# Substitutions in an antibody Fv designed against a Weaselvirus tail assembly chaperone

The target was the tail assembly chaperone of an unclassified Weaselvirus.

Target sequence: MKNIALMKQIRERITNDPNSLDMDIWSNDCGTVACIAGHAGIIEKEVVYWSSAYTMTPITDESWTELGARLLGVDEETADFWFHETDNQGALEILDAFIAGEEIDILEVVRETKARQWLEFSDALDEDFDA

Starting Fv, numbered sequentially along each chain: VH: EVQLVQSGGGLVQPGRSLRLSCTASGFFFYSYAMSWVRQAPGKGLEWVGFIDDKEQGSTTEYAASVKGRFTISRDDSKSIAYLQMNSLKTEDTAVYYCTRGGHVISYWGQGTLVTVSS VL: DVVMTQSPLSLPVTPGEPASISCRSSQSVLFMNGRSLLDWYLQKPGQSPQLLIYLNAVRFSGVPDRFSGSGSGTDFTLKISRVEAEDVGVYYCMQTDGDPTRTFGPGTKVDIK

Predicted complex (target, then binder):
């Protein structure tokens, strides 16, 4: 069963500081910038800074994906796509849909993410060509 | 369900090389750091090094006693961790364990004996 | 470098009685959220080590509640409230976030009197 209360807490953190969301990382060292799973772990106090590896890590023997799935109440396939295959825009789209109790096509959000990434790559190539 | 099955090992002369393998099953190998720990006969446990999961860039760290001689690697498509041991010394004689985990080492392989002797 | 010590190095026990093992770190063991990065392992005769306690106080899955960990900073204790015959073996503490990244204590051999 989805953890809507936690999803709302995550959404509030991101609304209060939009720069706190970064889907390219699990978490920064101090827990002020993180992906969706990272925010979940920080709020629930289920992560710790492991200084020898210079990274935040789950306090249990779970992977980040398993931790996020458990805390948010989503299956691991959904978590895998959400946490690994979406950018900030796609991740928020999924989060907002889950909070609203709306159906959402996760794979379509992933395709839209890939399309945005391709456009950014294509723009970089055009910029180099025009320069 | 989680299993770490080790292979390799044996008797080698000082200065030679040996590669140990650790085949993982029962979990998503690519999501986990893997460590190597050794135990000299009749002695305690000594951490050798680790390799981080794929998403953390598979970075490695080593104990000072083996740095520059040993290399940890992983093949995520085959779920195998490797310990390449070069320039072996008699003090490298030990049972070598592969383990799963980052800061928490939750599961251990059966151990593989490496004997370095003339 | 972080040096871990354990006391005693040998601990003869009588089944049914409590036992206590000390672990000390030469440097403060890192912690976050009131948790110390200090683990305990048991190596039973002829077996690979097994995790008992992680984060100083959290029992690993399947570990009986007679095992408990406590302490902070540089001083840590593993307690067995009522020793059973199956508890014999060598107990190791390990710091998991230092230089070197991991350091085991020398071990405490627990054996029946």
């Amino acid at each position: 069963m989805k953890n809507i209360a936690l999803m709302k807490q995550i959404r509030e953190r991101i609304t209060n500081d939009p720069n706190s969301l970064d889907m390219d990382i699990w978490s920064n060292d101090c827990g002020t910038v993180a992906c969706i799973a990272g925010h979940a772990g920080i709020i629930e106090k289920e992560v710790v800074y492991w200084s020898s590896a210079y990274t935040m890590t789950p306090i249990t023997d779970e992977s980040w994906t398993e931790l996020g799935a458990r805390l948010l109440g989503v299956d691991e396939e959904t978590a895998d796509f959400w946490f690994h295959e979406t950018d900030n825009q796609g991740a928020l789209e999924i989060l907002d849909a889950f909070i609203a109790g709306e159906e959402i096509d996760i794979l379509e959000v992933v395709r839209e993410t890939k399309a945005r990434q391709w456009l950014e790559f294509s723009d970089a190539l055009d910029e180099d060509f025009d320069a | 369900e989680v299993q770490l099955v080790q292979s390799g090992g044996g008797l080698v002369q000082p200065g030679r090389s040996l590669r140990l393998s650790c085949t993982a099953s029962g979990f998503f190998f690519y999501s986990y750091a893997m460590s190597w720990v050794r135990q000299a006969p009749g002695k305690g446990l000594e951490w050798v090094g680790f390799i981080d999961d794929k998403e953390q860039g598979s970075t490695t760290e080593y104990a000072a006693s083996v740095k520059g001689r040993f290399t940890i690697s992983r093949d995520d498509s085959k779920s195998i961790a490797y310990l390449q041991m070069n320039s072996l010394k008699t003090e490298d004689t030990a049972v070598y364990y592969c383990t799963r985990g980052g800061h928490v080492i939750s599961y251990w392989g059966q151990g593989t004996l490496v004997t370095v002797s003339s | 470098d972080v040096v871990m010590t354990q006391s005693p190095l040998s601990l003869p026990v009588t089944p049914g009685e409590p036992a206590s093992i000390s672990c000390r770190s030469s440097q403060s063991v890192l912690f976050m959220n009131g948790r110390s990065l200090l683990d305990w392992y048991l190596q039973k005769p002829g077996q690979s080590p097994q995790l008992l306690i992680y984060l100083n106080a959290v029992r690993f899955s399947g570990v009986p509640d007679r095992f408990s960990g406590s302490g902070s900073g540089t001083d840590f204790t593993l307690k067995i409230s009522r020793v059973e015959a199956e508890d014999v073996g060598v107990y190791y503490c390990m710091q998991t976030d230092g230089d070197p990244t991991r350091t085991f204590g020398p071990g405490t051999k627990v054996d029946i009197k």

All structures and effects on binding described here were computed predictions, and none was measured.

## 1. Light D97Y

Compared with the starting design, the first reference, the binder carrying light D97Y showed a predicted gain in affinity. Light Asp97, in CDR-L3, had rested against target Trp50 and hydrogen-bonded to target Ser51, whereas the tyrosine had no consistent partner. The benefit may have been indirect: heavy His103 and Ser106 gained hydrogen bonds to target Thr57 and Asp61, respectively, and light Phe31 met target Ile59, although heavy Glu55 left target His84. This variant became the reference.

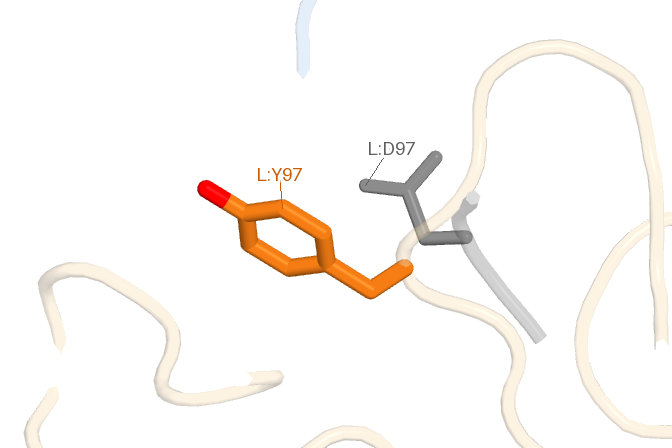
Light D97Y, with the old binder overlaid on the new pose, the old side chain gray and the new one orange; target residues, otherwise blue, were too distant to draw. The close-ups each come from a single predicted structure, whose polar contacts are dashed; the text counts only contacts that most of the models share.

## 2. Heavy S106N

The heavy S106N variant was predicted to bind less strongly than the reference. In CDR-H3, the asparagine kept the serine's packing and hydrogen bond with target Asp61 and added a bond to its backbone. However, heavy Arg100 lost its salt bridge to that aspartate, and heavy His103 its bond to target Thr57. The larger amide may have gained its contact at its neighbors' expense.

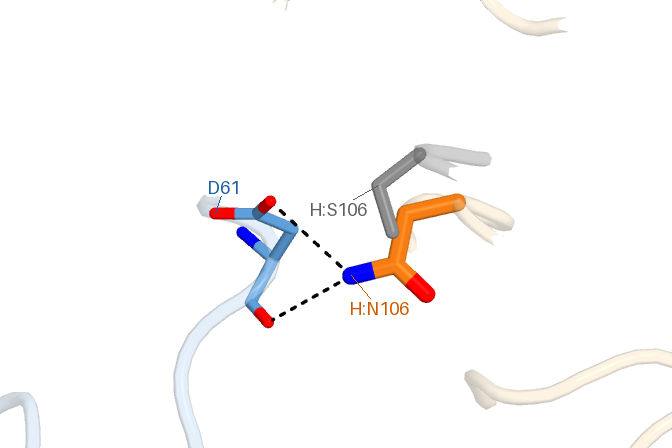
Heavy S106N beside target Asp61.

## 3. Heavy Y32D

Heavy Y32D was computed to weaken the complex greatly. Heavy Tyr32, in CDR-H1, had lain against target Glu66 and hydrogen-bonded to it, but with aspartate the binder could not be placed reliably. Losing the ring and bringing a negative charge near target Asp61, Glu62 and Glu66 were both plausible causes.

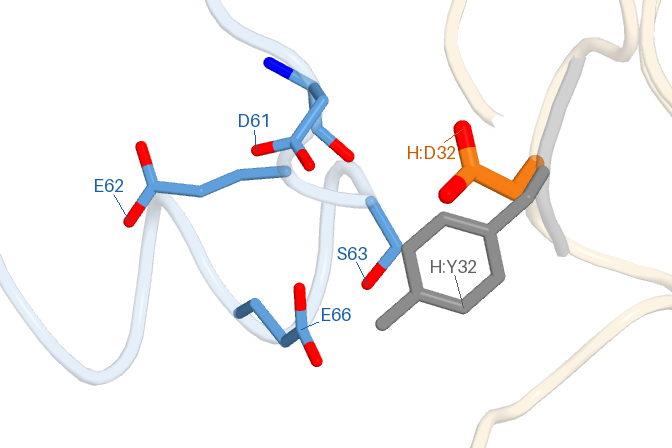
Heavy Y32D overlaid on the reference pose, with target Asp61, Glu62, Ser63 and Glu66.

## 4. Heavy H103D

Relative to the reference, the binder carrying heavy H103D showed a large loss of predicted affinity. This CDR-H3 histidine had packed against target Trp50 and hydrogen-bonded to target Thr57. The variant's pose was uncertain, but a short, charged carboxylate was presumably a poor replacement for a ring beside tryptophan.

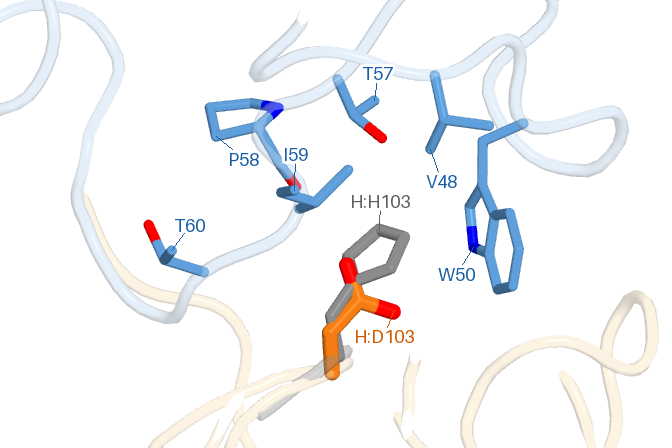
Heavy H103D overlaid on the reference pose, with target Val48, Trp50, Thr57, Pro58, Ile59 and Thr60.

## 5. Light G98D

The light G98D variant was predicted to bind less strongly. Light Gly98, in CDR-L3, had only grazed target Trp50, and the variant yielded no dependable arrangement, so contacts did not explain the loss. The loop may have needed glycine's backbone freedom.

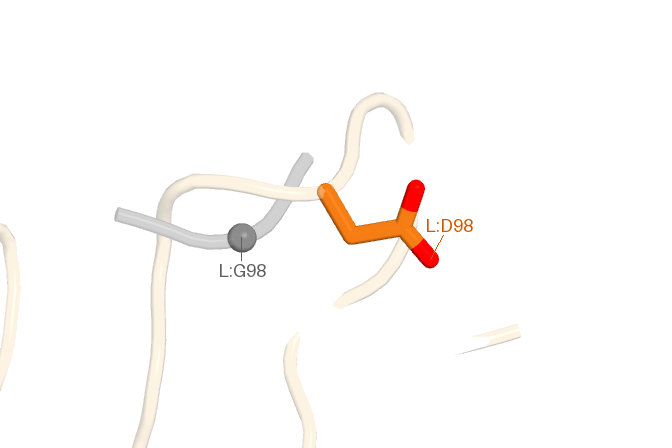
Light G98D, with no target residue near enough to draw.

## 6. Heavy V104R

In the model, heavy V104R weakened the complex severely. The CDR-H3 valine had sat against target Thr60, and with arginine no trustworthy pose emerged. A long, charged side chain probably fitted badly where a compact, nonpolar one had been.

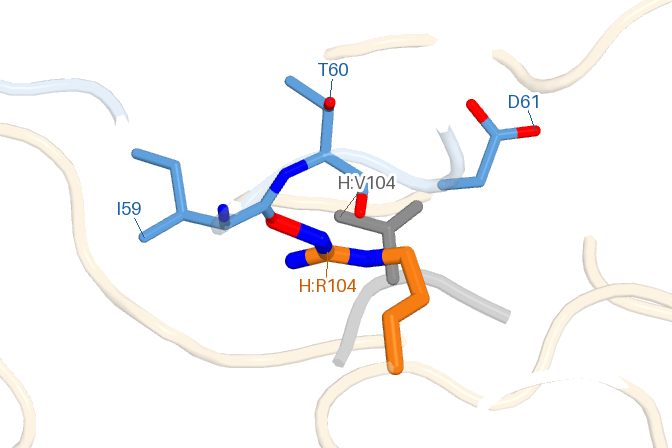
Heavy V104R with target Ile59, Thr60 and Asp61.

## 7. Heavy S31W

Compared with the reference, the binder carrying heavy S31W showed a gain in computed affinity. The CDR-H1 serine had scarcely reached target Ser63. Tryptophan spread across target Ser63, Thr65, Glu66, Glu76 and Asp80 and hydrogen-bonded to Asp80. Its broad, uncharged ring and NH donor likely suited this acidic, largely helical surface.

Next to it, heavy Tyr30 gained a hydrogen bond to target Asp80 and packing against target His84. The losses included the salt bridge from heavy Arg100 to target Asp61, which suggested that this bridge was not essential. The variant became the reference, with light D97Y retained.

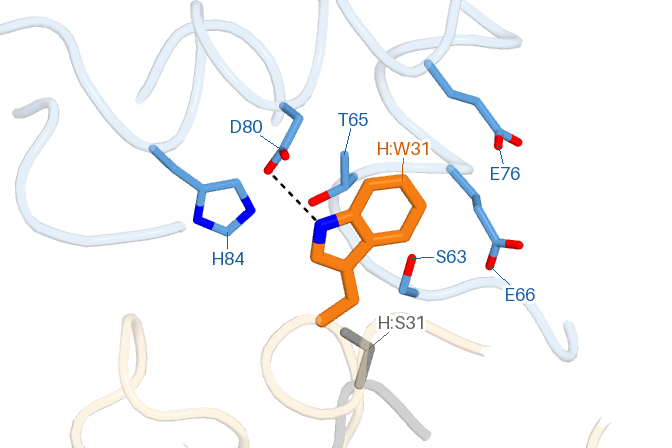
Heavy S31W with target Ser63, Thr65, Glu66, Glu76, Asp80 and His84.

## 8. Heavy Y30L

As modelled, the heavy Y30L variant bound less strongly than the new reference. Leucine kept neither the tyrosine's hydrogen bond to target Asp80 nor its packing against target His84, and it found no other stable contact. It lacked a donor group and was probably too short.

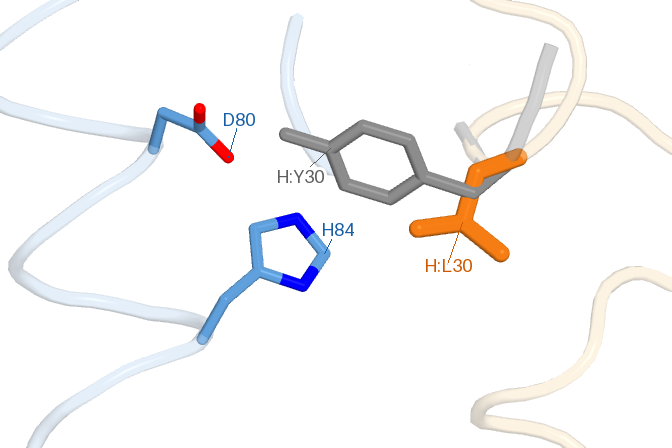
Heavy Y30L with target Asp80 and His84.

## 9. Light D99V

Light D99V was predicted to weaken the complex. This CDR-L3 aspartate had packed against and hydrogen-bonded to target Trp50, Ser51 and Ser52, including the backbone of both serines. Valine still touched Trp50 and Ser52 but made none of those bonds. Nonpolar contact apparently could not replace an acceptor at this serine-rich loop.

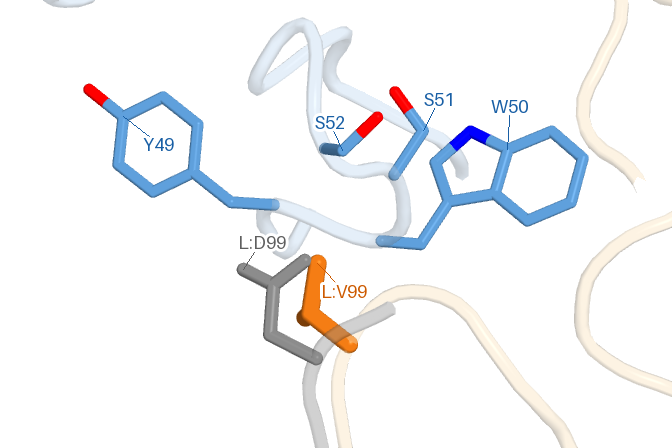
Light D99V with target Tyr49, Trp50, Ser51 and Ser52.

## 10. Heavy Y30H

Against the reference, the binder carrying heavy Y30H showed a predicted loss of affinity. The tyrosine's contacts with target Asp80 and His84 disappeared, and histidine made no lasting ones. Since histidine is also aromatic and can donate a hydrogen bond, the result pointed to tyrosine's reach, as the leucine variant had.

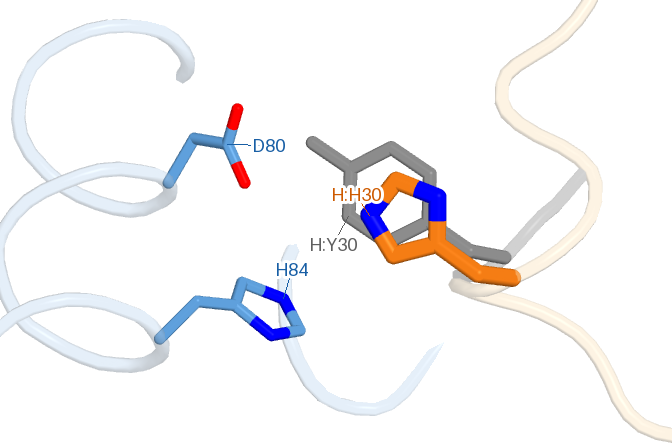
Heavy Y30H with target Asp80 and His84.

## 11. Light Y54P

The light Y54P variant was predicted to bind more strongly. This framework tyrosine had packed against target Thr60 and Asp61 and hydrogen-bonded to the latter. Proline made no persistent contact, so the local change did not explain the gain.

The binder may have settled differently: heavy Phe50, His103 and Ser106 gained packing against target Thr55, Thr57 and Asp61, respectively, although heavy Gln56 and light Asp99 lost bonds to the target's backbone. The substitution joined light D97Y and heavy S31W in the reference.

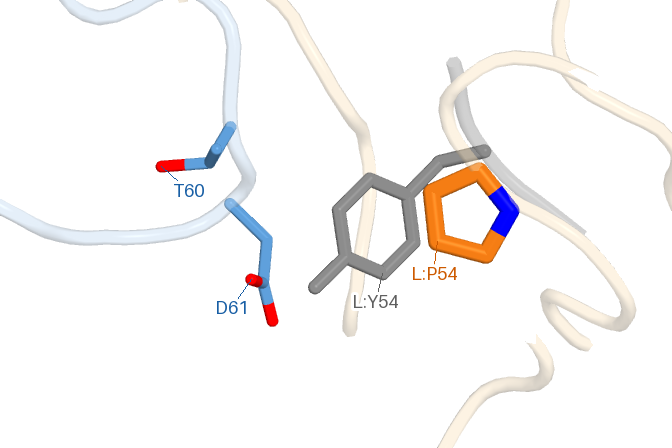
Light Y54P with target Thr60 and Asp61.

## 12. Light F31G

Light F31G was computed to weaken the complex. The CDR-L1 phenylalanine had covered target Val48 and Ile59, whereas glycine only brushed Val48. New hydrogen bonds from heavy His103 and light Thr96 apparently did not make up for removing the ring from this hydrophobic patch.

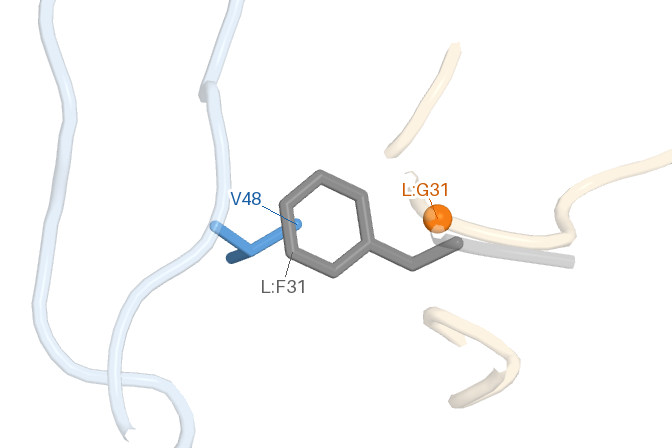
Light F31G with target Val48, the old binder overlaid on the new pose.

## 13. Light L37W

Compared with the reference, the binder carrying light L37W showed about the same predicted affinity. The CDR-L1 leucine had touched target Val48 and Ile59; tryptophan touched target Val48, Trp50 and Thr57. Heavy Tyr30 and Trp31 gained contacts, while heavy Trp47 lost target Trp50, and heavy Phe50 and Asp52 lost target Thr55. The extra bulk seemed only to redistribute contacts, and it was not carried forward.

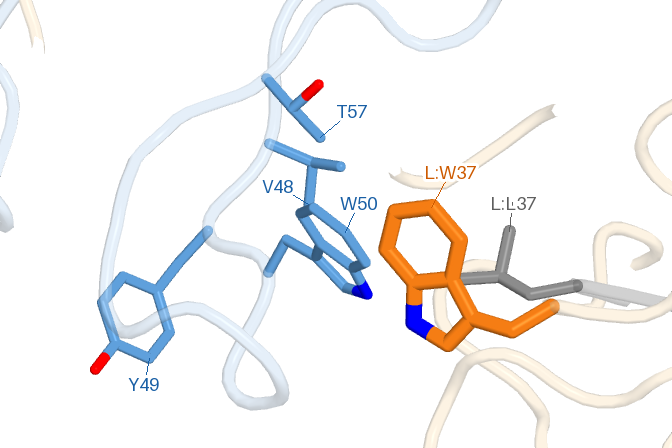
Light L37W with target Val48, Tyr49, Trp50 and Thr57, the old binder overlaid on the new pose.

## 14. Heavy Y30H

The heavy Y30H variant, this time made from the reference containing light Y54P, was predicted to bind much less strongly. Histidine merely skimmed target Asp80 and His84, without the tyrosine's hydrogen bond. This again suggested a need for reach, although the contacts did not explain why the penalty was larger.

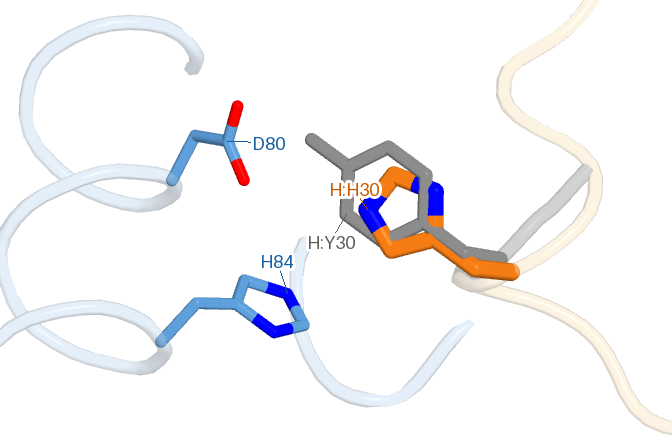
Heavy Y30H beside target Asp80 and His84.

## 15. Heavy E55Y

Heavy E55Y left the predicted strength of the complex essentially unchanged. The CDR-H2 glutamate had lain against target Ile25 and Trp26 and hydrogen-bonded to target His84. Tyrosine packed against Trp26 and His84, while heavy Tyr30 lost its own contact with that histidine. Trading a polar bond for aromatic packing appeared roughly even, and the reference was kept.

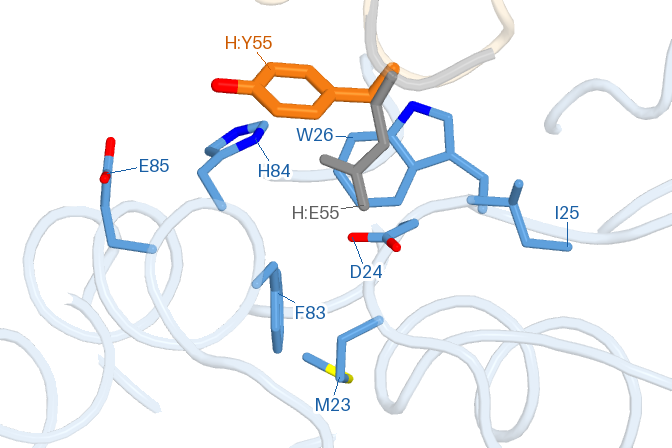
Heavy E55Y with target Met23, Asp24, Ile25, Trp26, Phe83, His84 and Glu85.

## Final design

The best design was variant 11, which carried heavy S31W, light Y54P and light D97Y. It was predicted to bind far more strongly than the starting Fv, and its interface was modelled with confidence.

Final sequence: VH: EVQLVQSGGGLVQPGRSLRLSCTASGFFFYWYAMSWVRQAPGKGLEWVGFIDDKEQGSTTEYAASVKGRFTISRDDSKSIAYLQMNSLKTEDTAVYYCTRGGHVISYWGQGTLVTVSS VL: DVVMTQSPLSLPVTPGEPASISCRSSQSVLFMNGRSLLDWYLQKPGQSPQLLIPLNAVRFSGVPDRFSGSGSGTDFTLKISRVEAEDVGVYYCMQTYGDPTRTFGPGTKVDIK

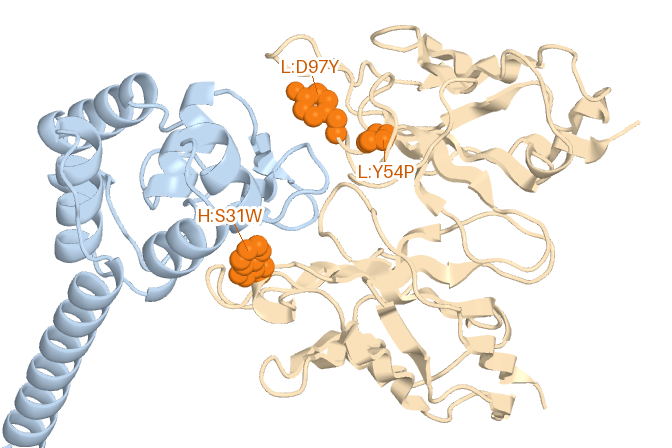
The whole final complex, with the target pale blue, the binder pale orange and the side chains of heavy S31W, light Y54P and light D97Y as orange spheres.

## What the predictions favored

At the target's acidic surface around Glu66 and Asp80, the predictions favored large aromatic hydrogen-bond donors: heavy Tyr30, Trp31 and Tyr32. Along target Thr57 to Asp61, they preferred heavy His103, a compact Val104 and a small Ser106. The hydrophobic patch of target Val48 and Ile59 was suited by light Phe31, and the target's Ser51–Ser52 loop by an acceptor, light Asp99.

Light Pro54 and Tyr97 were also favored, probably for indirect reasons that might not transfer to another binder. Light position 37 and heavy position 55 accepted larger aromatic residues without a predicted benefit.

The predictions argued against aspartate at heavy 32, heavy 103 or light 98, arginine at heavy 104 and asparagine at heavy 106. They also disfavored shortening heavy Tyr30, removing the ring of light Phe31 and replacing light Asp99 with nonpolar valine.